# Antibody design review: nucleoid-associated protein DSY81_02700

## The starting design

The target is the bacterial nucleoid-associated protein DSY81_02700, or possibly one domain of it, and the binder is an antibody Fv. All structures and outcomes here come from computation, with no affinity measured.

Target: MSTGDLGGLFQQAQKMQKELKAVQEDLKQRTVLGESGSGLIKVYASGQQEVLKVEIDPEVVDPEDIEMLEDLVLVAVQQALEKAKELSDQETSRVTGGMSFPGMA

Starting design: VH: EVKLQESGGGLVQPGGSMKLSCVASGFDFTATELSWVRQSPEKGLEWVAEIMKYKKHIATHYAESVKGKFIISRDDSKSRLYLQMNSLRAEDTGIYYCVLWQHGPKANEYWGQGTSVTVSS VL: DIQLTQSPAFMAASPGEKVTITCSVSSSKKSDDNHWYQQKSETSPKPWIYGTDLLDSGVPVRFSGSGSGTSYSLTISSMEAEDAATYYCQQKSKKQYTFGGGTKLEIK

Folding the sequences together gives this model.
């Protein structure tokens, strides 16, 4: 392997690192939606898995069955966070070609 | 494996009634949202109605074009979804699909193959 | 009430061409719940892209979705023969579901 081949590999790795950082900055601005109860509960999260907003339709609020509301909110939150993870994985894979780095999970 | 199969379509006269059925298998029916979507050459794909049941709570919603005419219902013991269609008109003609959305962290959406409804004299 | 307008209604593309299909939403209110379906002849629509830009299971990575607000798109980076189909966009809003009119994509 020549010195030029090693320098080319180093530049390629640095380019990928810059692109991965750009993906992470972009994900901060992305929003994903988790929902349950046919959209009666909606949870918004960022592409970095931060919960941003919860919307609850009064139709699903029953003071005599709060357990239902709790269950539906939990489902919507879990879905929002899972979509955020899937979005991050999808966008990262477009940069790495499917290669994983330690700590990217 | 989730499978959906519609039945009950056919030819019906304007003003008539018809009941569609959808049999579902391969999933926990009680943790699902169920809907009907229809397709025609004139209007393309058109959502018709949905029903969600969670424990004792039931929520139904209808497209404005069918509100008051169609009734969606489900029988969890038979894993069946129904659509009662009344006061049918020519614009209700189309292929009717049963659609299931499985609730959970990884939501999945399944479509049946459709049943044909023709409203014509 | 939300209306979805897809453009173009028809198009053809050669193998390897980039394809972009657009979906305009009539409301100015923000919505993050834009979806795409693929329908081939004599079959039911198949979920294809959900949440604006997430690929459904088994969808080739040459597909992508994007957009926000009133403008959304589906893109195929390099057309393949198997991509010939009709594509529908869908808006899911609280208690309201609306489909676009469809875009029929053919292979040259």
């Amino acid at each position: 392997m020549s010195t030029g081949d090693l320098g080319g590999l180093f530049q390629q790795a640095q380019k990928m690192q810059k692109e991965l950082k750009a993906v992470q900055e972009d994900l901060k601005q992305r929003t994903v939606l988790g929902e349950s109860g046919s959209g009666l509960i909606k949870v918004y999260a960022s592409g970095q898995q931060e919960v941003l907003k919860v919307e609850i339709d009064p139709e699903v609020v029953d003071p005599e069955d709060i357990e239902m509301l709790e269950d539906l909110v939990l489902v919507a939150v879990q879905q929002a966070l899972e979509k955020a993870k899937e979005l991050s994985d999808q966008e990262t894979s477009r940069v790495t070609g499917g290669m994983s780095f330690p700590g990217m999970a | 494996e989730v499978k959906l199969q519609e039945s009950g379509g056919g030819l019906v006269q304007p003003g008539g009634s018809m009941k569609l059925s959808c049999v579902a298998s391969g999933f926990d029916f009680t943790a699902t949202e169920l809907s009907w979507v229809r397709q025609s050459p004139e209007k393309g794909l058109e959502w018709v109605a949905e029903i969600m049941k969670y424990k004792k709570h039931i929520a139904t919603h209808y497209a404005e074009s069918v509100k008051g005419k169609f009734i969606i219902s489900r029988d969890d013991s038979k894993s069946r979804l129904y659509l009662q269609m009344n006061s049918l008109r020519a614009e209700d003609t189309g292929i009717y699909y049963c659609v299931l959305w499985q609730h959970g962290p990884k939501a999945n959406e399944y479509w049946g193959q459709g049943t044909s409804v023709t409203v014509s004299s | 009430d939300i209306q979805l307008t897809q453009s173009p209604a028809f198009m053809a593309a050669s193998p390897g061409e980039k394809v972009t299909i657009t979906c305009s939403v009539s409301s100015s209110k923000k919505s993050d719940d834009n979806h795409w379906y693929q329908q081939k002849s004599e079959t039911s629509p198949k979920p294809w892209i959900y949440g604006t830009d997430l690929l459904d299971s088994g969808v080739p990575v040459r597909f992508s979705g994007s957009g926000s607000g009133t403008s959304y798109s589906l893109t195929i980076s390099s057309m393949e023969a198997e991509d010939a189909a009709t594509y529908y966009c869908q808006q899911k809003s609280k208690k309201q579901y609306t489909f676009g009119g469809g875009t029929k994509l053919e292979i040259k």

Heavy- and light-chain residues carry the prefixes H: and L:, and unprefixed residues belong to the target. Numbering runs sequentially along each chain, without an antibody numbering scheme.

CDR-H2 lies against a helical patch made of the target's E67, M68, D71 and L72. H:E33, H:E50 and H:M52 meet the G37–S38 loop, while CDR-H3 reaches Q79 and E82. CDR-L2 and nearby framework follow the helix from K83 to R94, CDR-L1 touches strand residue L33, and CDR-L3 lysines pair with D57 and E59. Each step modifies the best design so far and is compared with it.

## CDR-H2 and the surface around M68

Step 1 makes H:H57→F in CDR-H2, where the histidine rests against M68. The change is predicted to improve binding and is carried forward. Phenylalanine keeps M68 and adds L40, E59 and V60, although H:K55 loses its salt bridge to E67. A larger, nonpolar ring probably suits this mostly hydrophobic patch better than histidine does.

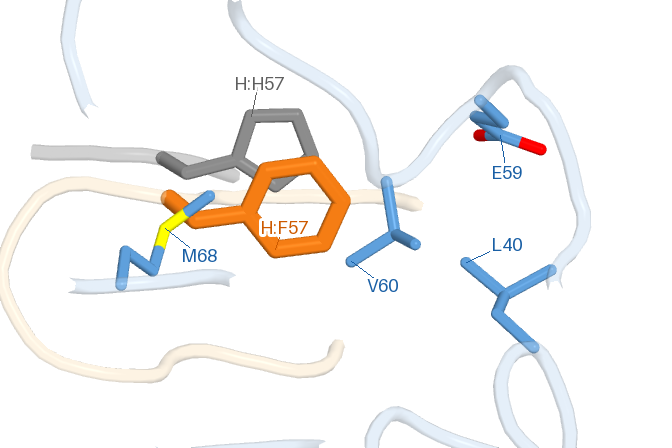
H:H57→F beside L40, E59, V60 and M68, with the old side chain in gray, the new one in orange and target residues in blue. Here and below, any dashes link polar atoms that lie close in one sampled model; some don't hold up in repeat predictions, and the text doesn't count them.

Step 2 tries H:Y54→K/L:L55→F. The CDR-H2 tyrosine lies on M68, D71 and L72, and the CDR-L2 leucine meets Q90 through packing and a backbone hydrogen bond. The predicted loss is large, and the pair is dropped. The model finds no reliable placement for the antibody, so new contacts cannot be read. Lysine may be a poor cover for M68 and L72, but either change could be responsible.

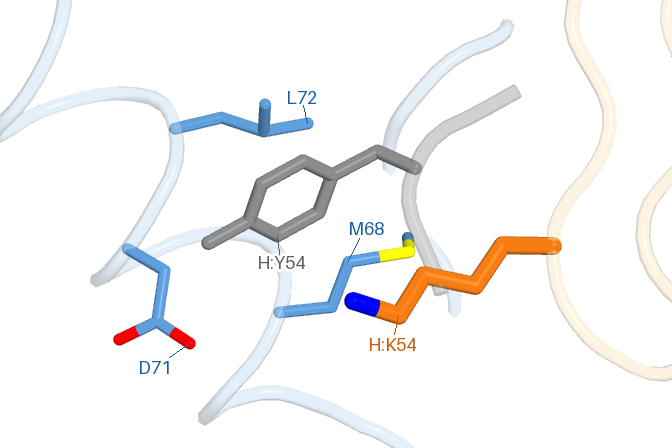
H:Y54→K near M68, D71 and L72, with the variant laid onto the earlier design's pose.

In step 3, H:E50→Q replaces a CDR-H2 glutamate that now only grazes S38. Predicted binding is essentially unchanged, and glutamate stays. Glutamine makes equally little contact, which suggests that the charge matters little here.

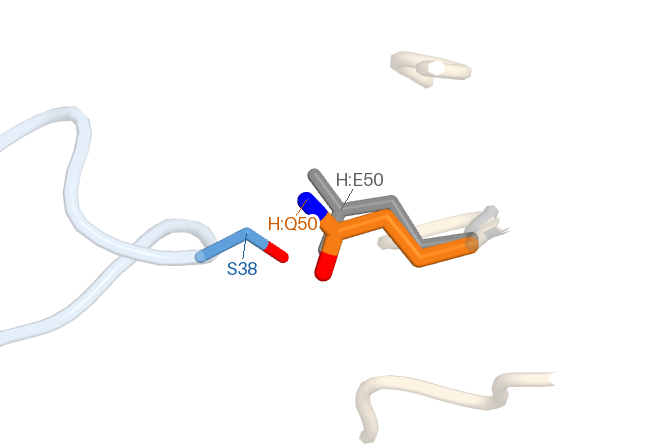
H:E50→Q next to the target's S38.

Step 4 alters both CDR-H2 rings with H:Y54→F/H:F57→N. The tyrosine covers M68, D71 and L72, and the phenylalanine spans L40, E59, V60 and M68. The modelled interface deteriorates, so neither change is kept. The antibody shifts: H:F54 lies on D71, L72 and V75, while H:N57 retains only M68. Polar contacts from H:E33 to S38 and H:K55 to D71 disappear, despite new ones elsewhere. A small, polar residue at H:57 is a plausible cause, though it is not tested alone.

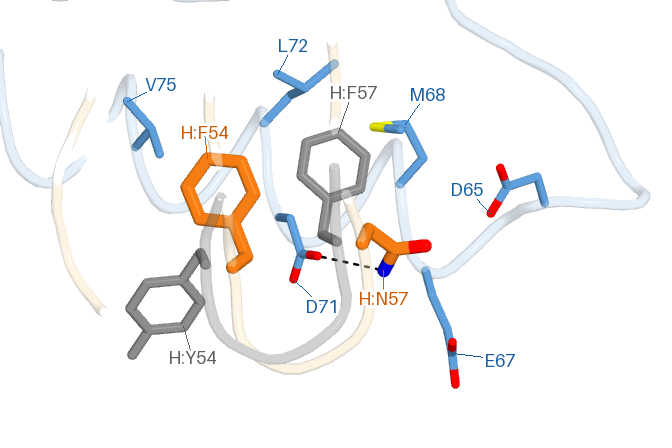
H:Y54→F/H:F57→N among D65, E67, M68, D71, L72 and V75, with the old binder laid onto the new pose.

Step 5, H:Y54→L/L:L55→N, revisits the tyrosine on M68, D71 and L72 and the leucine on Q90. The pair is predicted to weaken binding and is set aside. H:L54 reaches only L72, and L:N55 keeps the backbone bond to Q90 without the packing. H:F57 and H:H61 also lose contact with E59. Reduced coverage at either changed position could account for the result.

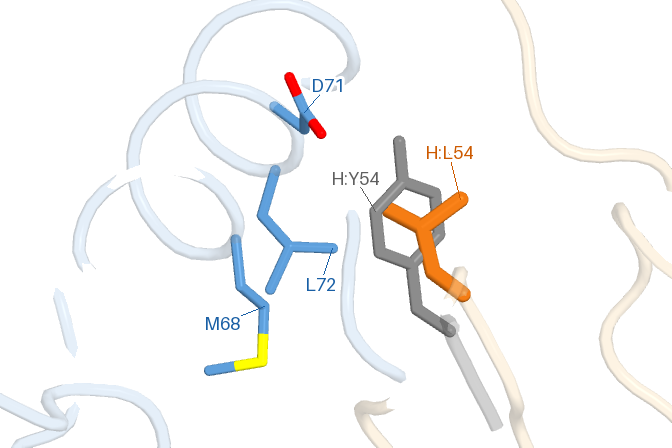
H:Y54→L beside M68, D71 and L72.

## The long helix, the S38 loop and the region of D71

Step 6 introduces H:P105→R/L:Y50→F. The CDR-H3 proline touches Q78, while the framework tyrosine rests on K83 and hydrogen-bonds to E86. The score is about level, and the pair is not adopted. Arginine forms a salt bridge with E82, and phenylalanine keeps K83 but lacks the hydroxyl for E86. A gain and a loss may cancel, or both may be minor.

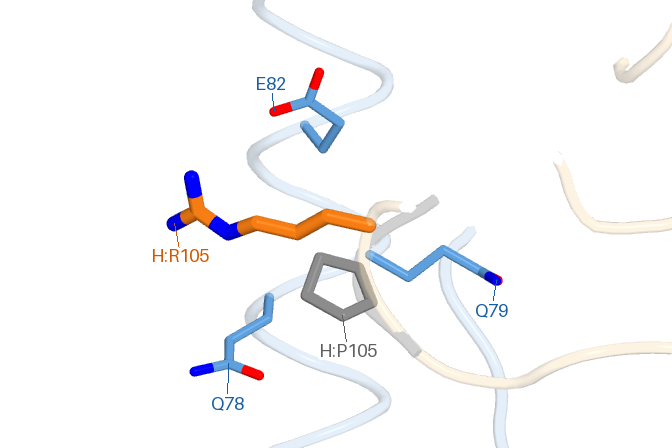
H:P105→R near Q78, Q79 and E82.

Step 7 combines H:F57→M/L:L54→A, replacing the ring on L40, E59, V60 and M68 and the CDR-L2 leucine lying across K83, E86 and L87. This is predicted to impair binding severely and is discarded. No dependable pose emerges. Flexible methionine and short alanine could each loosen a packed site, but their effects cannot be separated.

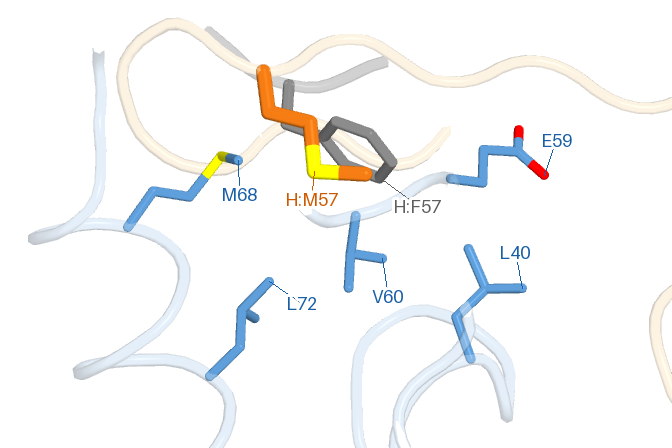
H:F57→M with L40, E59, V60, M68 and L72.

Step 8 is H:M52→R/L:D33→L. The CDR-H2 methionine sits against G37 and S38, and the CDR-L1 aspartate touches the target's L33 near the like-charged E35. The variant is far inferior by the score and goes no further. Again the model cannot settle on a pose. Arginine may be too bulky against the loop, although the light-chain change could also be the cause.

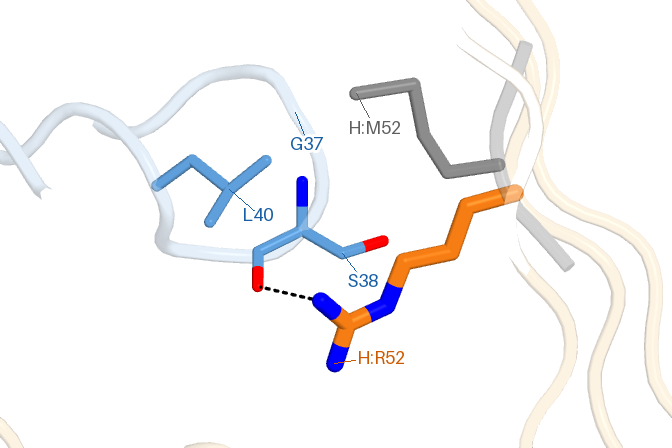
H:M52→R beside G37, S38 and L40.

Step 9 changes only the tyrosine on M68, D71 and L72, with H:Y54→H. The modelled interface holds about steady, and tyrosine is retained. Histidine gives up M68 but still lies on D71 and L72 and hydrogen-bonds to D71. A ring with a polar group seems to fit this boundary between acidic and hydrophobic surface.

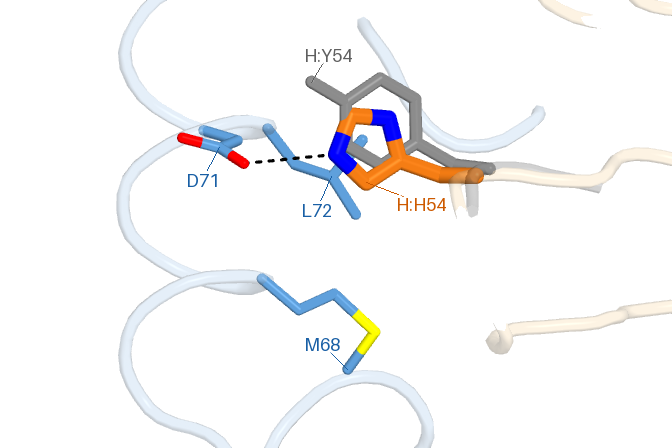
H:Y54→H against M68, D71 and L72.

Step 10 applies H:K55→R/L:D32→E. The CDR-H2 lysine has a salt bridge to D71, whereas the CDR-L1 aspartate has no consistent partner. The result is a predicted gain, and both changes join the best design so far. Arginine pairs with D65 and E67 and lies against M68. The longer glutamate reaches T31, V32, L33 and Y44, and L:K30 picks up Y44, while L:D33 leaves L33 and its position near E35. Arginine's broad charged group may suit the acidic cluster, but the rearranged CDR-L1 could contribute as much.

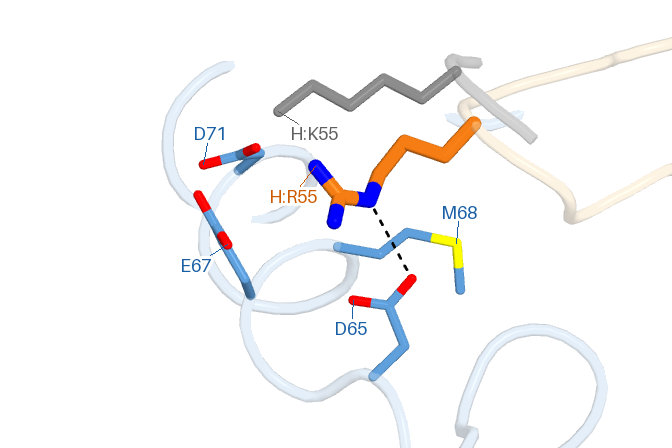
H:K55→R among D65, E67, M68 and D71.

## The light-chain loops and CDR-H3

Step 11 tests L:L54→T alone, at the leucine spanning K83, E86 and L87. The modelled interface deteriorates sharply, so leucine remains. Threonine touches only L87, and more distant contacts from H:G104 to Q79 and L:K94 to D57 vanish. Polar contacts gained at D71 and E86 do not compensate. Leucine probably covers both L87 and the hydrocarbon stems of K83 and E86, a span too wide for threonine. This makes alanine a credible contributor to the loss in step 7.

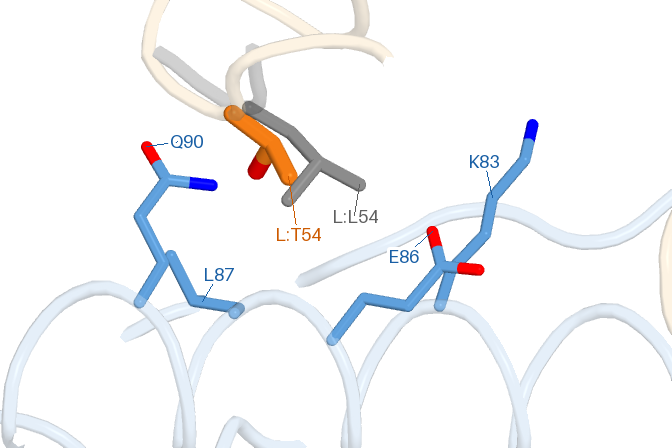
L:L54→T beside K83, E86, L87 and Q90.

Step 12 makes L:S31→L/L:D33→P in CDR-L1. The serine has no regular contact, and the aspartate now forms a salt bridge with K42. Together they are predicted to strengthen binding, and both are carried forward. Leucine meets Y44 and proline rests on the target's L33. Elsewhere, H:R55 gains D71 and L:K92 bonds to the S38 backbone, while a few contacts, including H:A107 with Q79, are lost. Nonpolar packing on the strands, perhaps with a stiffer loop, may outweigh the missing salt bridge.

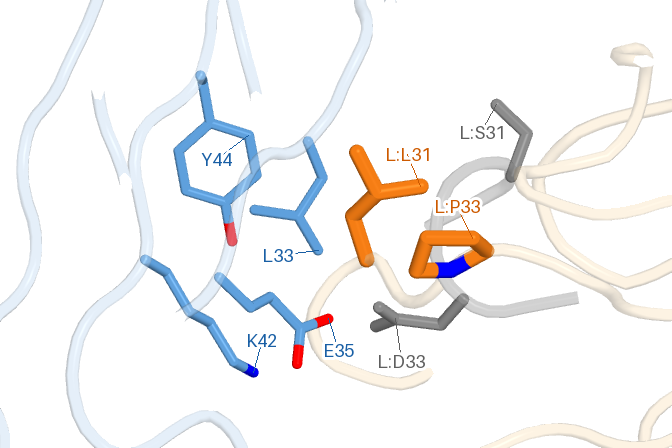
L:S31→L/L:D33→P near the target's L33, E35, K42 and Y44.

Step 13 pairs H:W101→K/L:K92→R. The CDR-H3 tryptophan makes no lasting contact, and the CDR-L3 lysine hydrogen-bonds to the S38 backbone. The variant is superior by the score and becomes the best design so far. Arginine preserves that bond and adds a salt bridge to E35, while H:K101 also stays off the target. H:H103 gains V75, although H:E33 now lies near the like-charged E35. Arginine's ability to serve two partners is the most visible explanation, but an indirect effect of H:K101 remains possible.

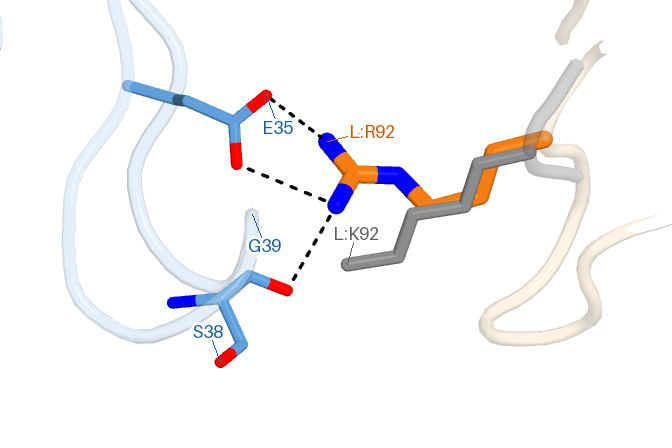
L:K92→R beside E35, S38 and G39.

In step 14, H:A107→V/L:L54→K replaces a CDR-H3 alanine that just brushes Q79 and the leucine on K83, E86 and L87. A large predicted loss follows, and the pair is rejected. Valine finds no stable contact, and lysine only skims E86 and Q90. As with threonine, losing the leucine's packing is the likely problem, though valine may add to it.

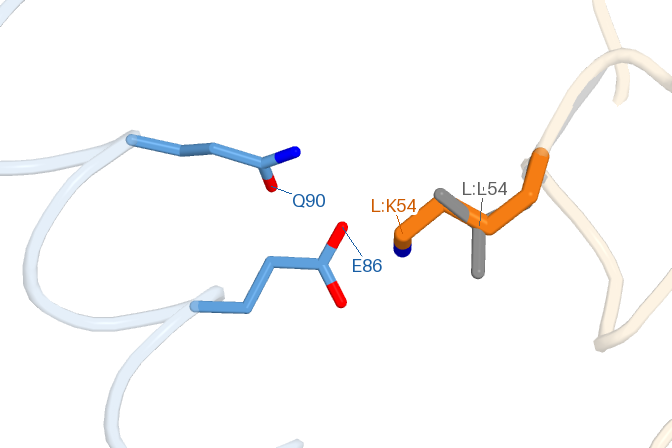
L:L54→K near E86 and Q90, with the old binder laid onto the new pose.

## The surface from E35 to V60

Step 15 tries H:F57→I/L:Y97→F. The phenylalanine covers L40, E59, V60 and M68, while the CDR-L3 tyrosine has marginal contact with S38. The changes are predicted to impair binding and are not kept. Isoleucine holds only M68, and L:F97 has no regular partner. Hydrogen bonds to G37, D71 and E59 are lost elsewhere. Hydrophobicity alone seems insufficient at H:57, although the missing L:Y97 hydroxyl may also matter.

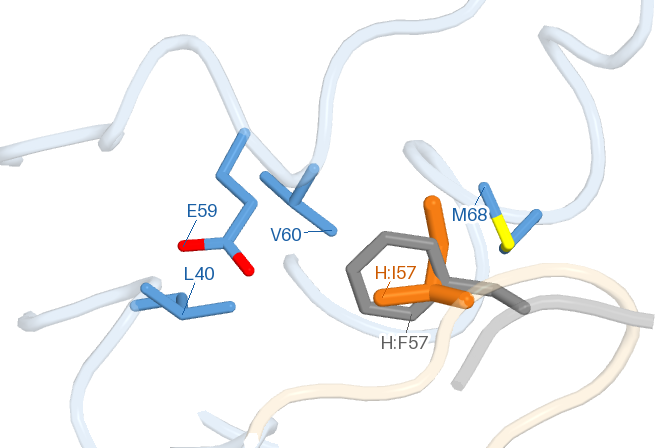
H:F57→I beside L40, E59, V60 and M68.

Step 16 makes H:E33→S/H:F57→G. The CDR-H1 glutamate sits near E35 and hydrogen-bonds to the backbone of G37 and S38, and the phenylalanine occupies the L40, E59, V60 and M68 patch. Binding is predicted to weaken greatly, so the pair is dropped. Serine scarcely reaches S38, glycine leaves the patch, and H:Y54 loses D71 while gaining L40. Any relief of repulsion from E35 is apparently outweighed by the lost loop bonds, the lost ring, or both.

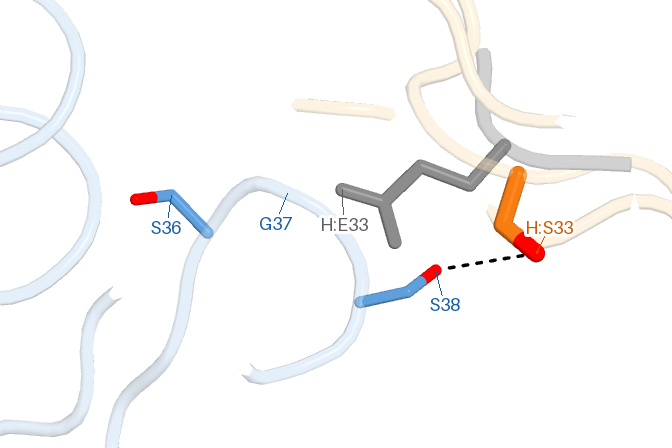
H:E33→S next to S36, G37 and S38.

Step 17 is H:P105→T/L:R92→Y. The proline touches Q78, and the arginine links E35 and the S38 backbone. This variant is inferior by the score and is not adopted. Threonine moves onto E82. Tyrosine keeps the S38 bond and lies against G39 and K42, but cannot form the E35 salt bridge. That loss fits the reading of step 13, though neither step isolates L:92.

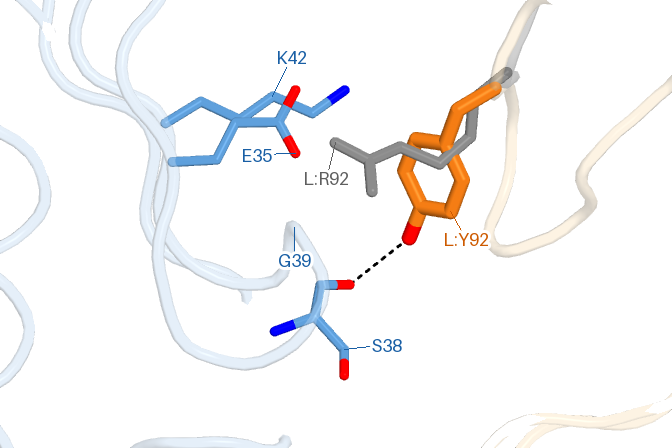
L:R92→Y among E35, S38, G39 and K42.

## The resulting design

The best design overall comes from step 13 and carries H:K55→R/H:H57→F/H:W101→K/L:S31→L/L:D32→E/L:D33→P/L:K92→R. It is far superior to the start by the score, and its interface is modelled with confidence.

Final design: VH: EVKLQESGGGLVQPGGSMKLSCVASGFDFTATELSWVRQSPEKGLEWVAEIMKYRKFIATHYAESVKGKFIISRDDSKSRLYLQMNSLRAEDTGIYYCVLKQHGPKANEYWGQGTSVTVSS VL: DIQLTQSPAFMAASPGEKVTITCSVSSSKKLEPNHWYQQKSETSPKPWIYGTDLLDSGVPVRFSGSGSGTSYSLTISSMEAEDAATYYCQQRSKKQYTFGGGTKLEIK

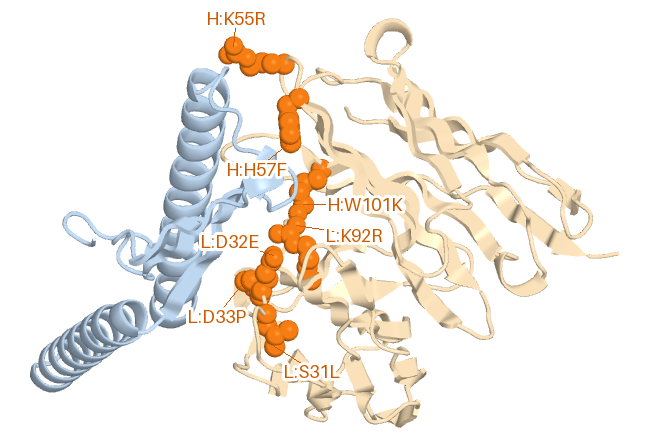
The whole final complex, with the target in pale blue, the binder in pale orange and side chains that differ from the start as orange spheres.

## What this target wants from a binder

The predictions most clearly favor two packing residues, each supported by a single change: phenylalanine at H:57 over L40, V60 and M68, and leucine at L:54 across K83, E86 and L87. At H:54 they favor a ring with a polar group, with tyrosine and histidine about equal beside D71 and L72.

Evidence from paired changes favors arginine at H:55 for D65, E67 and D71, and at L:92 for E35 and the S38 backbone. It also supports leucine, glutamate and proline at L:31 to L:33, facing the target's strands, and keeping H:E33 and H:M52 against the G37–S38 loop. H:50 tolerates either glutamate or glutamine.

The predictions argue against shorter or charged residues at L:54 and against removing the ring at H:54 or H:57. They also discourage trading packing for polar contacts, since several variants gain a salt bridge elsewhere and still score lower.